# Substitutions in a minibinder against DnaG1

A phenylalanine on a helix of the bacterial protein DnaG1 presented its aromatic ring among mostly polar and charged neighbours. This surface was the target of a helical minibinder of 91 residues.

Target sequence: MPKKFSSQELFELRNFIPVEMLIREQLEMPSKISEGFFRFLCPICNEFQTAINPATNLARCFRCEKNFNTIDLVMTVQRIGFKESVLFLKRLMVKVPNQNKDARQGLQNFIGGIGQTMPGGLG

Starting binder sequence: SLFEIYLDELEAITSYSQENEDAIRALMLAMWIATEATPFSPELKSQLKTAIGELYDKMGGFFKFGDGDDAELRSIRSDFIAEMRRLLASQ

All structures and binding effects described here were computed rather than measured, and they may be mistaken.

In the starting model, binder L29 and W32 on helix 2 and I52 and Y56 on helix 3 surrounded that phenylalanine, target F11. Binder S46, K49 and T50 met target Q8, while binder D57 formed a salt bridge with target R14. Each variant was made from the best design so far, called the template, and compared with it.

## E54N

For E54N, the model expected binding to fall. On binder helix 3, E54 had only grazed target S7, whereas the shorter, neutral asparagine formed a hydrogen bond to it. However, the binder shifted, and target N15 lost its packing against binder L29 and its hydrogen bond to binder Y56. The local gain apparently cost more elsewhere, and the starting design remained the template.

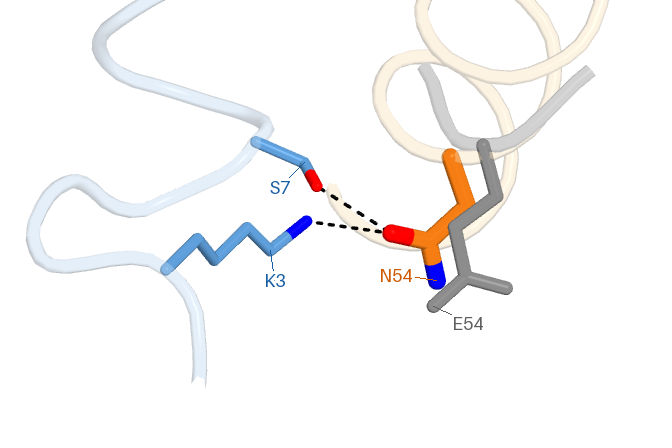
E54N beside target K3 and S7, with the old side chain in gray, the new one in orange and target residues in blue. Only one of the repeated predictions is pictured each time, with dashes for its possible hydrogen bonds; the text counts only contacts that most of the models share.

## R25K+L29S

With R25K+L29S, the binder was predicted to bind far less avidly. On helix 2, R25 had rested against target T56 and L58, and L29 against target F11, N15 and L107. The variant could not be placed reliably on the target. Serine is probably too small to cover the surface that leucine did, although the two substitutions were not tested separately.

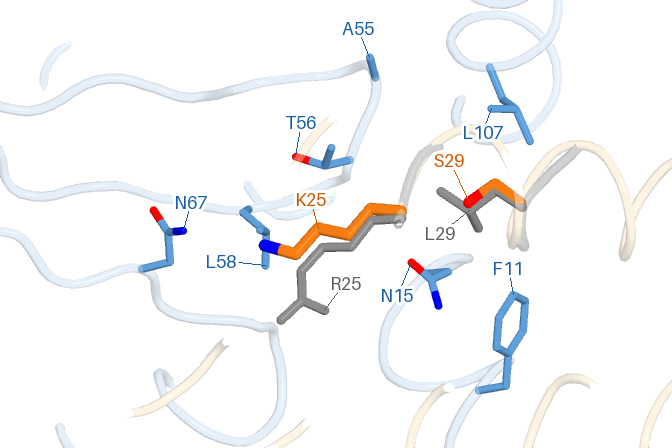
R25K+L29S laid onto the template's pose, near target F11, N15, T56, L58 and L107.

## A26V+K49T

Modelling suggested that A26V+K49T greatly loosened binding. Binder A26 on helix 2 had made no lasting contact, while K49 on helix 3 had lain against target Q8. No dependable arrangement emerged for the new complex. Valine and threonine both branch close to the backbone and suit helices poorly, and threonine also lacks lysine's reach, so either substitution could have contributed.

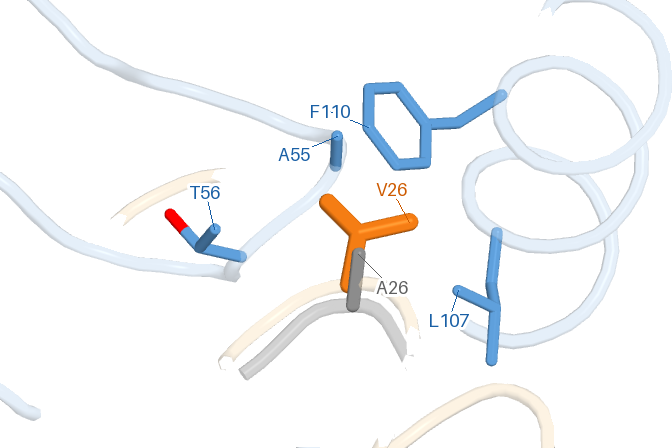
A26V superimposed on the template's pose, with target A55, T56, L107 and F110.

## A30L+K49Y

Carrying A30L+K49Y, the design was predicted to be a much weaker binder than the template. Leucine added bulk at a helix 2 position with no persistent target contact, and tyrosine put a rigid ring where flexible K49 had met target Q8. Crowding was a possible cause, but the binder's position was too uncertain for new contacts to be read.

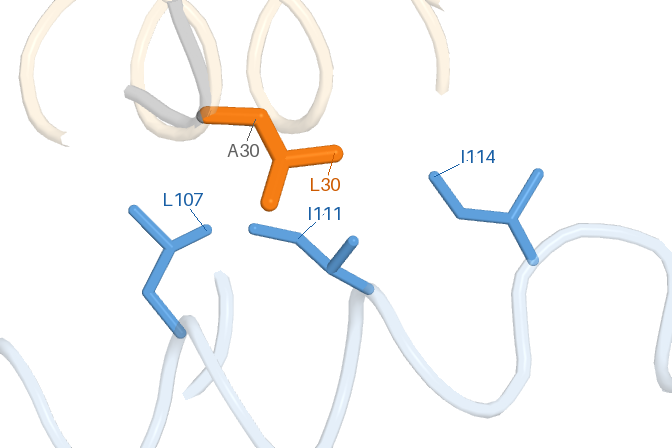
A30L overlaid on the template's pose, with target L107, I111 and I114.

## R25K+G53V

Predicted affinity for the R25K+G53V variant went down sharply. Binder G53 on helix 3 had sat just within reach of target S7 and F11, where there may have been little room for a side chain. Lysine meanwhile replaced the arginine lying on target T56 and L58. The model found no convincing complex, and since R25K had also appeared in an earlier poor variant, valine could not take the blame alone.

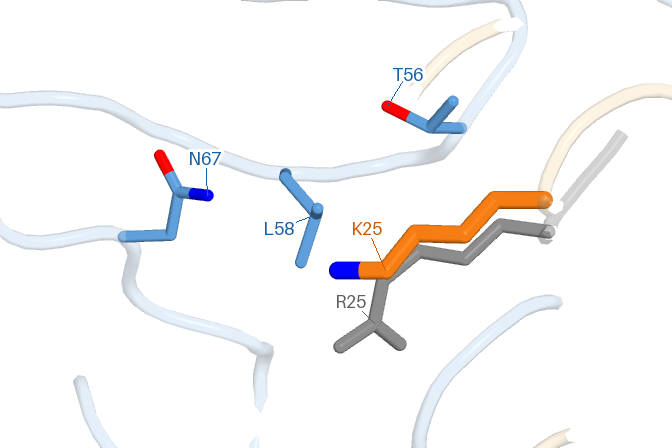
R25K with target T56, L58 and N67.

## I33K+D57E

After I33K+D57E, the binder was expected to bind the target more readily. On helix 2, I33 had touched target L107, whereas K33 lay against the more polar target Q108. On helix 3, D57 had a hydrogen bond to target S7 and a salt bridge to target R14, while the longer E57 simply rested against that serine.

The binder shifted, gaining backbone hydrogen bonds from its T50 to target S7 and from its F63 to target N67. Binder Y56 lost its hydrogen bond to target N15, and binder K64 approached the like charge of target K66. The benefit may have come from the overall reseating, with neither substitution separately responsible. Both were carried forward in the new template.

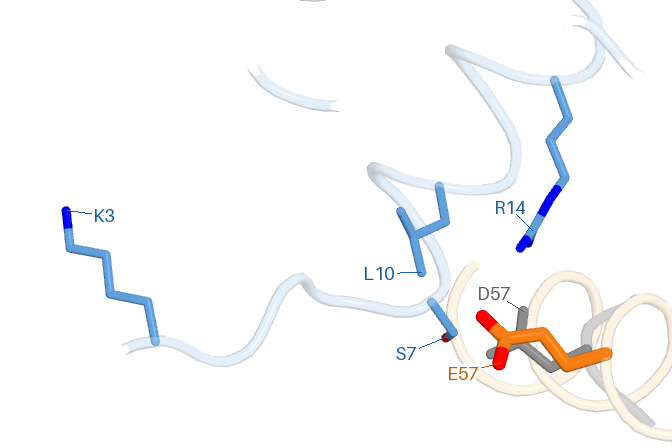
D57E with target K3, S7, L10 and R14.

## S46T

For S46T, the model anticipated a fall in binding. On helix 3, S46 had held target Q8 through backbone and side-chain hydrogen bonds, but threonine hardly reached it. Threonine retains a hydroxyl, so its extra methyl group may have spoiled the geometry. The binder also moved, losing backbone hydrogen bonds to target N67 while gaining a salt bridge from its K64 to target D72. Serine was retained.

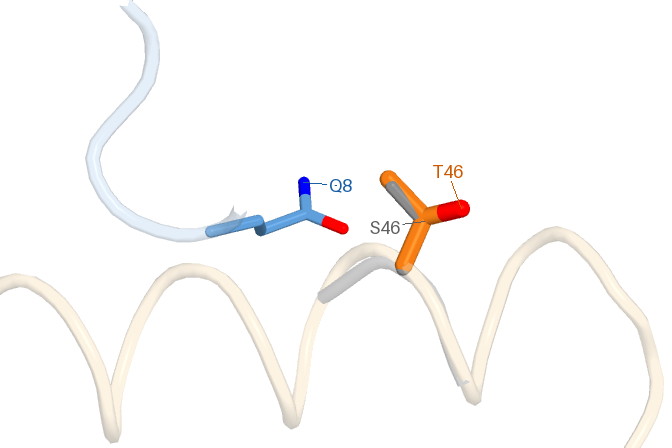
S46T beside target Q8, with the old binder laid onto the new pose.

## E57H

With E57H, the modelled binder bound much less avidly. Binder E57 had lain against target S7, close to the positive charge of target R14, and the histidine variant had no trustworthy placement. A largely neutral ring probably fitted this spot less well than a flexible acid. Glutamate stayed in the template.

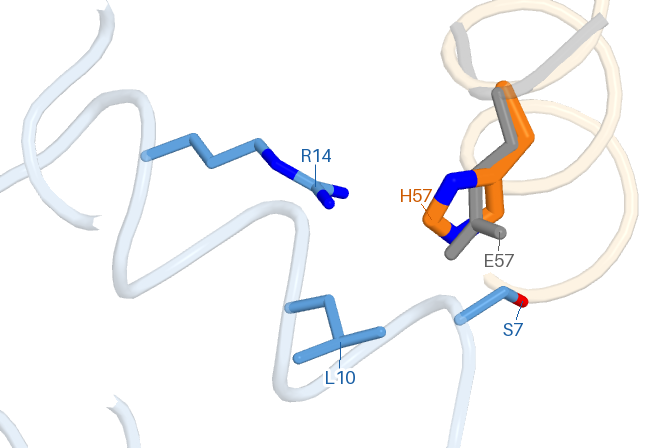
E57H laid onto the template's pose, with target S7, L10 and R14.

## A26F

The modelled complex suggested that A26F loosened binding severely. Binder A26 had skimmed target I111 and I114, yet the much larger phenylalanine found no stable contact with them or any other target residue. Elsewhere, binder D22 lost a hydrogen bond to target N53, while binder Y56 gained packing with target N15 and binder K64 paired with target D72. These mixed changes did not explain so large a decline.

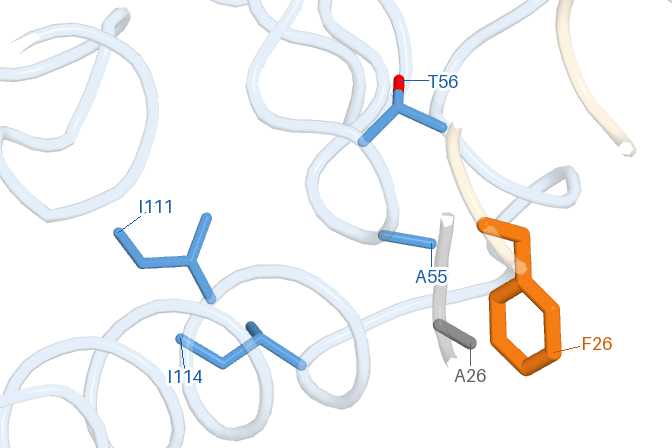
A26F with target A55, T56, I111 and I114.

## S46H+E57G

Carrying S46H+E57G, the design was computed to be a weaker binder than the template. H46 preserved the hydrogen bonding that serine had made with target Q8. G57, however, gave up glutamate's packing on target S7 and only brushed target R14. Since glycine also tends to destabilize helices, it was the likelier cause, though the pairing left this unproven.

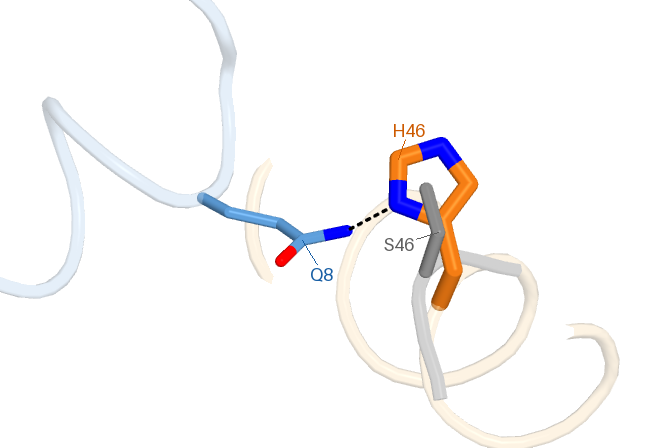
S46H beside target Q8.

## G60D

Predicted affinity for the G60D variant went up. G60 on helix 3 had made no regular target contact, and the new aspartate sat near target D72, a meeting of like charges that would ordinarily be unfavorable. The binder shifted, however, so that its Q18 formed a hydrogen bond to target R60 and its K64 bridged to target D72, away from target K66. Hydrogen bonds to target N53 and N67 were lost.

Replacing glycine may have steadied the helix or favored this new seating. The salt bridge alone was an insufficient explanation, having also appeared with S46T and A26F. G60D joined the template.

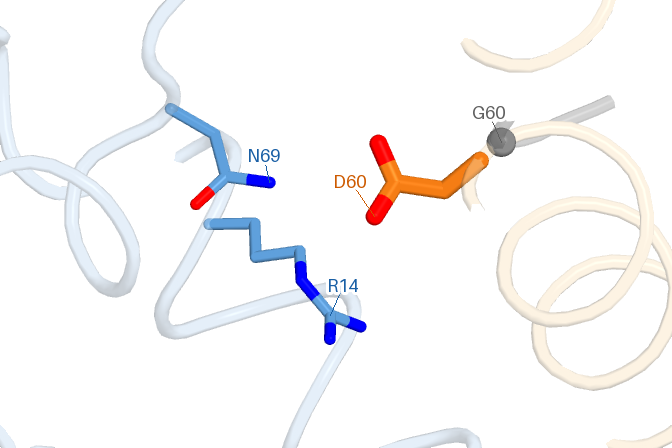
G60D with target R14 and N69.

## L29I+I52T

After L29I+I52T, the binder was expected to bind about as before. Binder L29 had contacted target F11, N15, F16 and T56, and isoleucine kept only the polar partners. Threonine at binder position 52 also largely withdrew from target F11. New contacts, from binder K33 to target F16 and from binder Y56 to target N15, may have compensated. Neither substitution was kept.

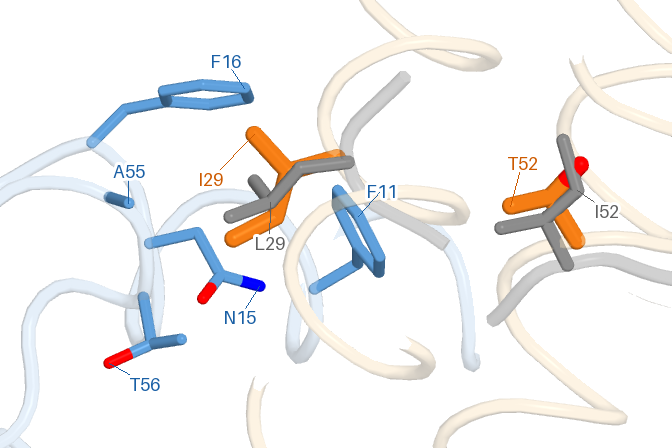
L29I+I52T with target F11, N15, F16, A55 and T56.

## Y56K+E57D

For Y56K+E57D, the model expected binding to fall steeply. In the template, binder Y56 lay against target F11 and R14, and binder E57 by now formed a salt bridge with that arginine. The variant yielded no reliable complex. Lysine removed an aromatic surface and brought positive charge toward target R14. It was the more plausible culprit, because aspartate had reached that arginine in the starting design, but its effect was not isolated.

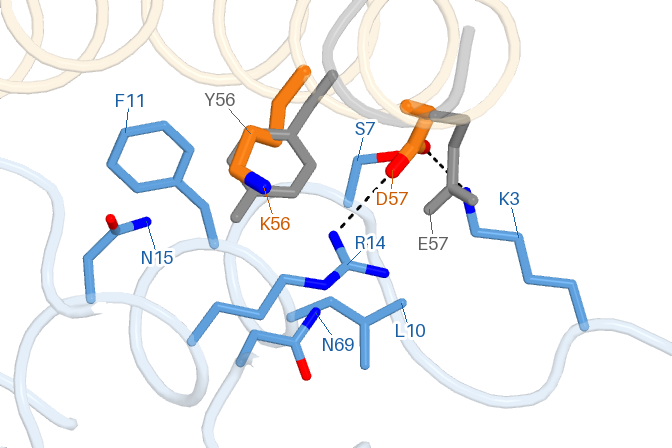
Y56K+E57D with target residues including S7, F11, R14 and N15.

## K49R+K64N

With K49R+K64N, the binder was predicted to hold the target far less avidly. R49 kept lysine's packing against target Q8 and added a hydrogen bond. Farther along helix 3, the short, neutral N64 lost the salt bridge to target D72 and found no replacement. That loss may have left the repulsion between binder D60 and target D72 unbalanced, although a cost from arginine could not be excluded.

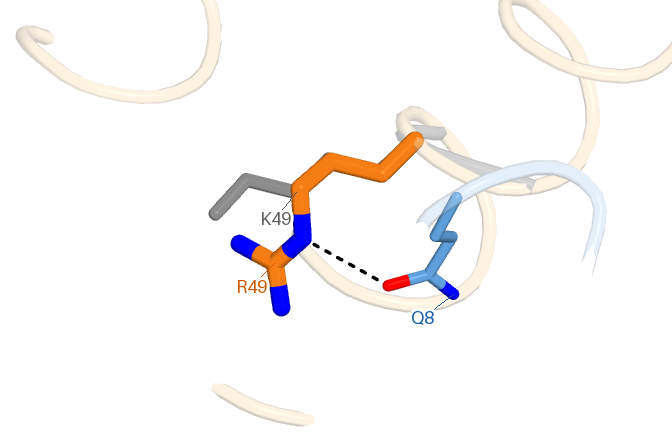
K49R beside target Q8.

## R25Y+L29R

The modelled complex suggested that R25Y+L29R tightened binding. Y25 covered target T56 and L58, as arginine had. R29 gave up leucine's contacts with target F11 and F16 but lay along target N15, A55 and T56. It formed hydrogen bonds to the backbone of target N15 and A55 and to the asparagine's side chain.

Arginine can pack with its long stem while donating hydrogen bonds from its tip, which plausibly suited this polar edge of the site. Tyrosine's share of the gain was unknown, and the pair entered the template together.

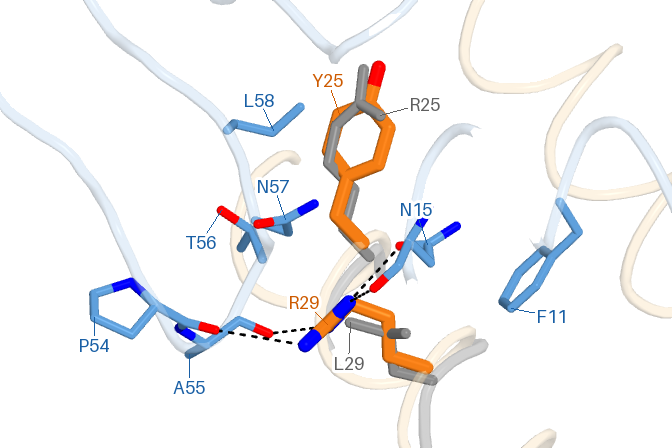
R25Y+L29R with target residues including F11, N15, A55, T56 and L58.

## D8R+L55Y

Carrying D8R+L55Y, the binder was predicted to be little different from the template. Neither position 8 on helix 1 nor position 55 on helix 3 engaged the target consistently, before or after. This probably explained why a charge reversal and a larger side chain were tolerated. The template was unchanged.

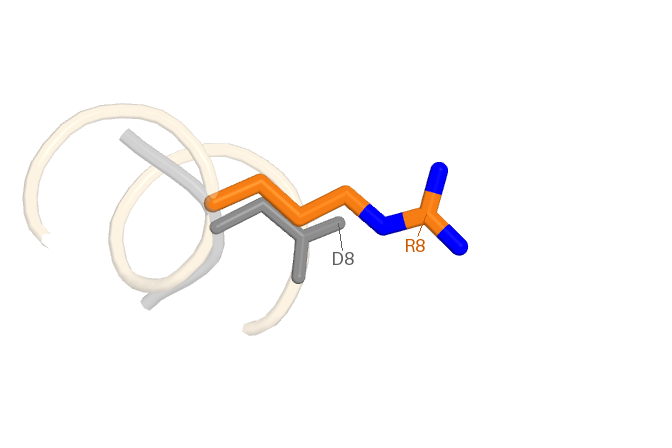
D8R, with no target residue near enough to be drawn.

## L2M+F40L

Predicted affinity for the L2M+F40L variant stayed about the same. Binder L2 on helix 1 and F40 in a loop had no sustained target contacts, and neither did their replacements. Both substitutions preserved hydrophobic character and presumably disturbed little. They were not carried forward.

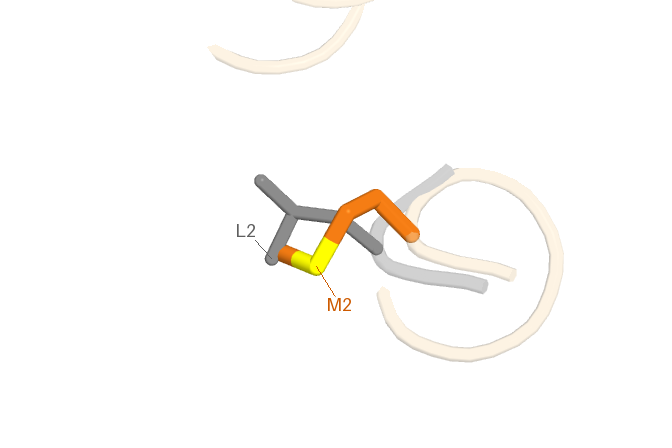
L2M, with no target residue within drawing distance.

## Y25I+W32F

After Y25I+W32F, the binder was expected to bind about as readily as before. I25 kept contact with target T56 but lost target L58. F32 still met target Q8, F11 and F16, exchanging target E12 for target F110. Binder S46 and T50 lost their hydrogen bonds to target Q8, while binder D22 settled against target T56. The smaller ring seemed to do much of tryptophan's work, but the variant did not replace the template.

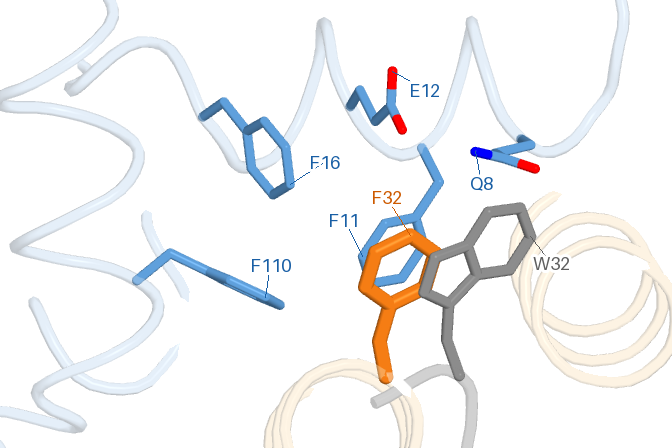
W32F with target Q8, F11, E12, F16 and F110.

## R25Y+L29R+I33K+D57E+G60D

The best design overall combined I33K+D57E, G60D and R25Y+L29R. It was predicted to bind far better than the starting design, and its interface was modelled with confidence.

Final binder sequence: SLFEIYLDELEAITSYSQENEDAIYALMRAMWKATEATPFSPELKSQLKTAIGELYEKMDGFFKFGDGDDAELRSIRSDFIAEMRRLLASQ

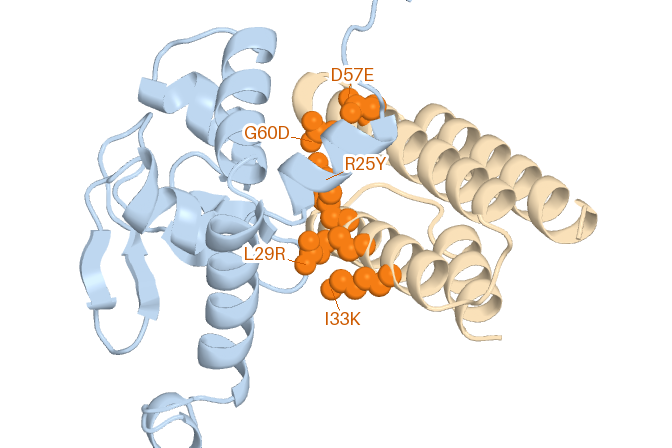
The whole final complex, with the target in pale blue, the binder in pale orange and side chains that differ from the start as orange spheres.

## What DnaG1 wanted from a binder

The predictions favored a hydrophobic centre around target F11, supplied by binder W32, I52 and Y56. Phenylalanine at 32 and threonine at 52 were each tolerated within a pair of substitutions. Beside this centre, the preferred combination was tyrosine at binder position 25, covering target T56 and L58, and arginine at 29, hydrogen bonding to target N15 and A55.

Along helix 3, the models favored binder S46, K49 and T50 around target S7 and Q8, an acid at binder position 57 facing target R14, and lysine at 64 facing target D72. Aspartate was preferred to glycine at binder position 60 despite the nearby like charge. Binder Q18 and E21 extended the interface with hydrogen bonds to target R60 and N67, respectively.

The single substitutions to avoid, according to the predictions, were A26F, S46T, E54N and E57H. Every variant that replaced binder K49, Y56 or K64, or carried R25K, also fared much worse, though always with a second substitution present. Changes away from the interface, at binder positions 2, 8, 40 and 55, brought no predicted advantage.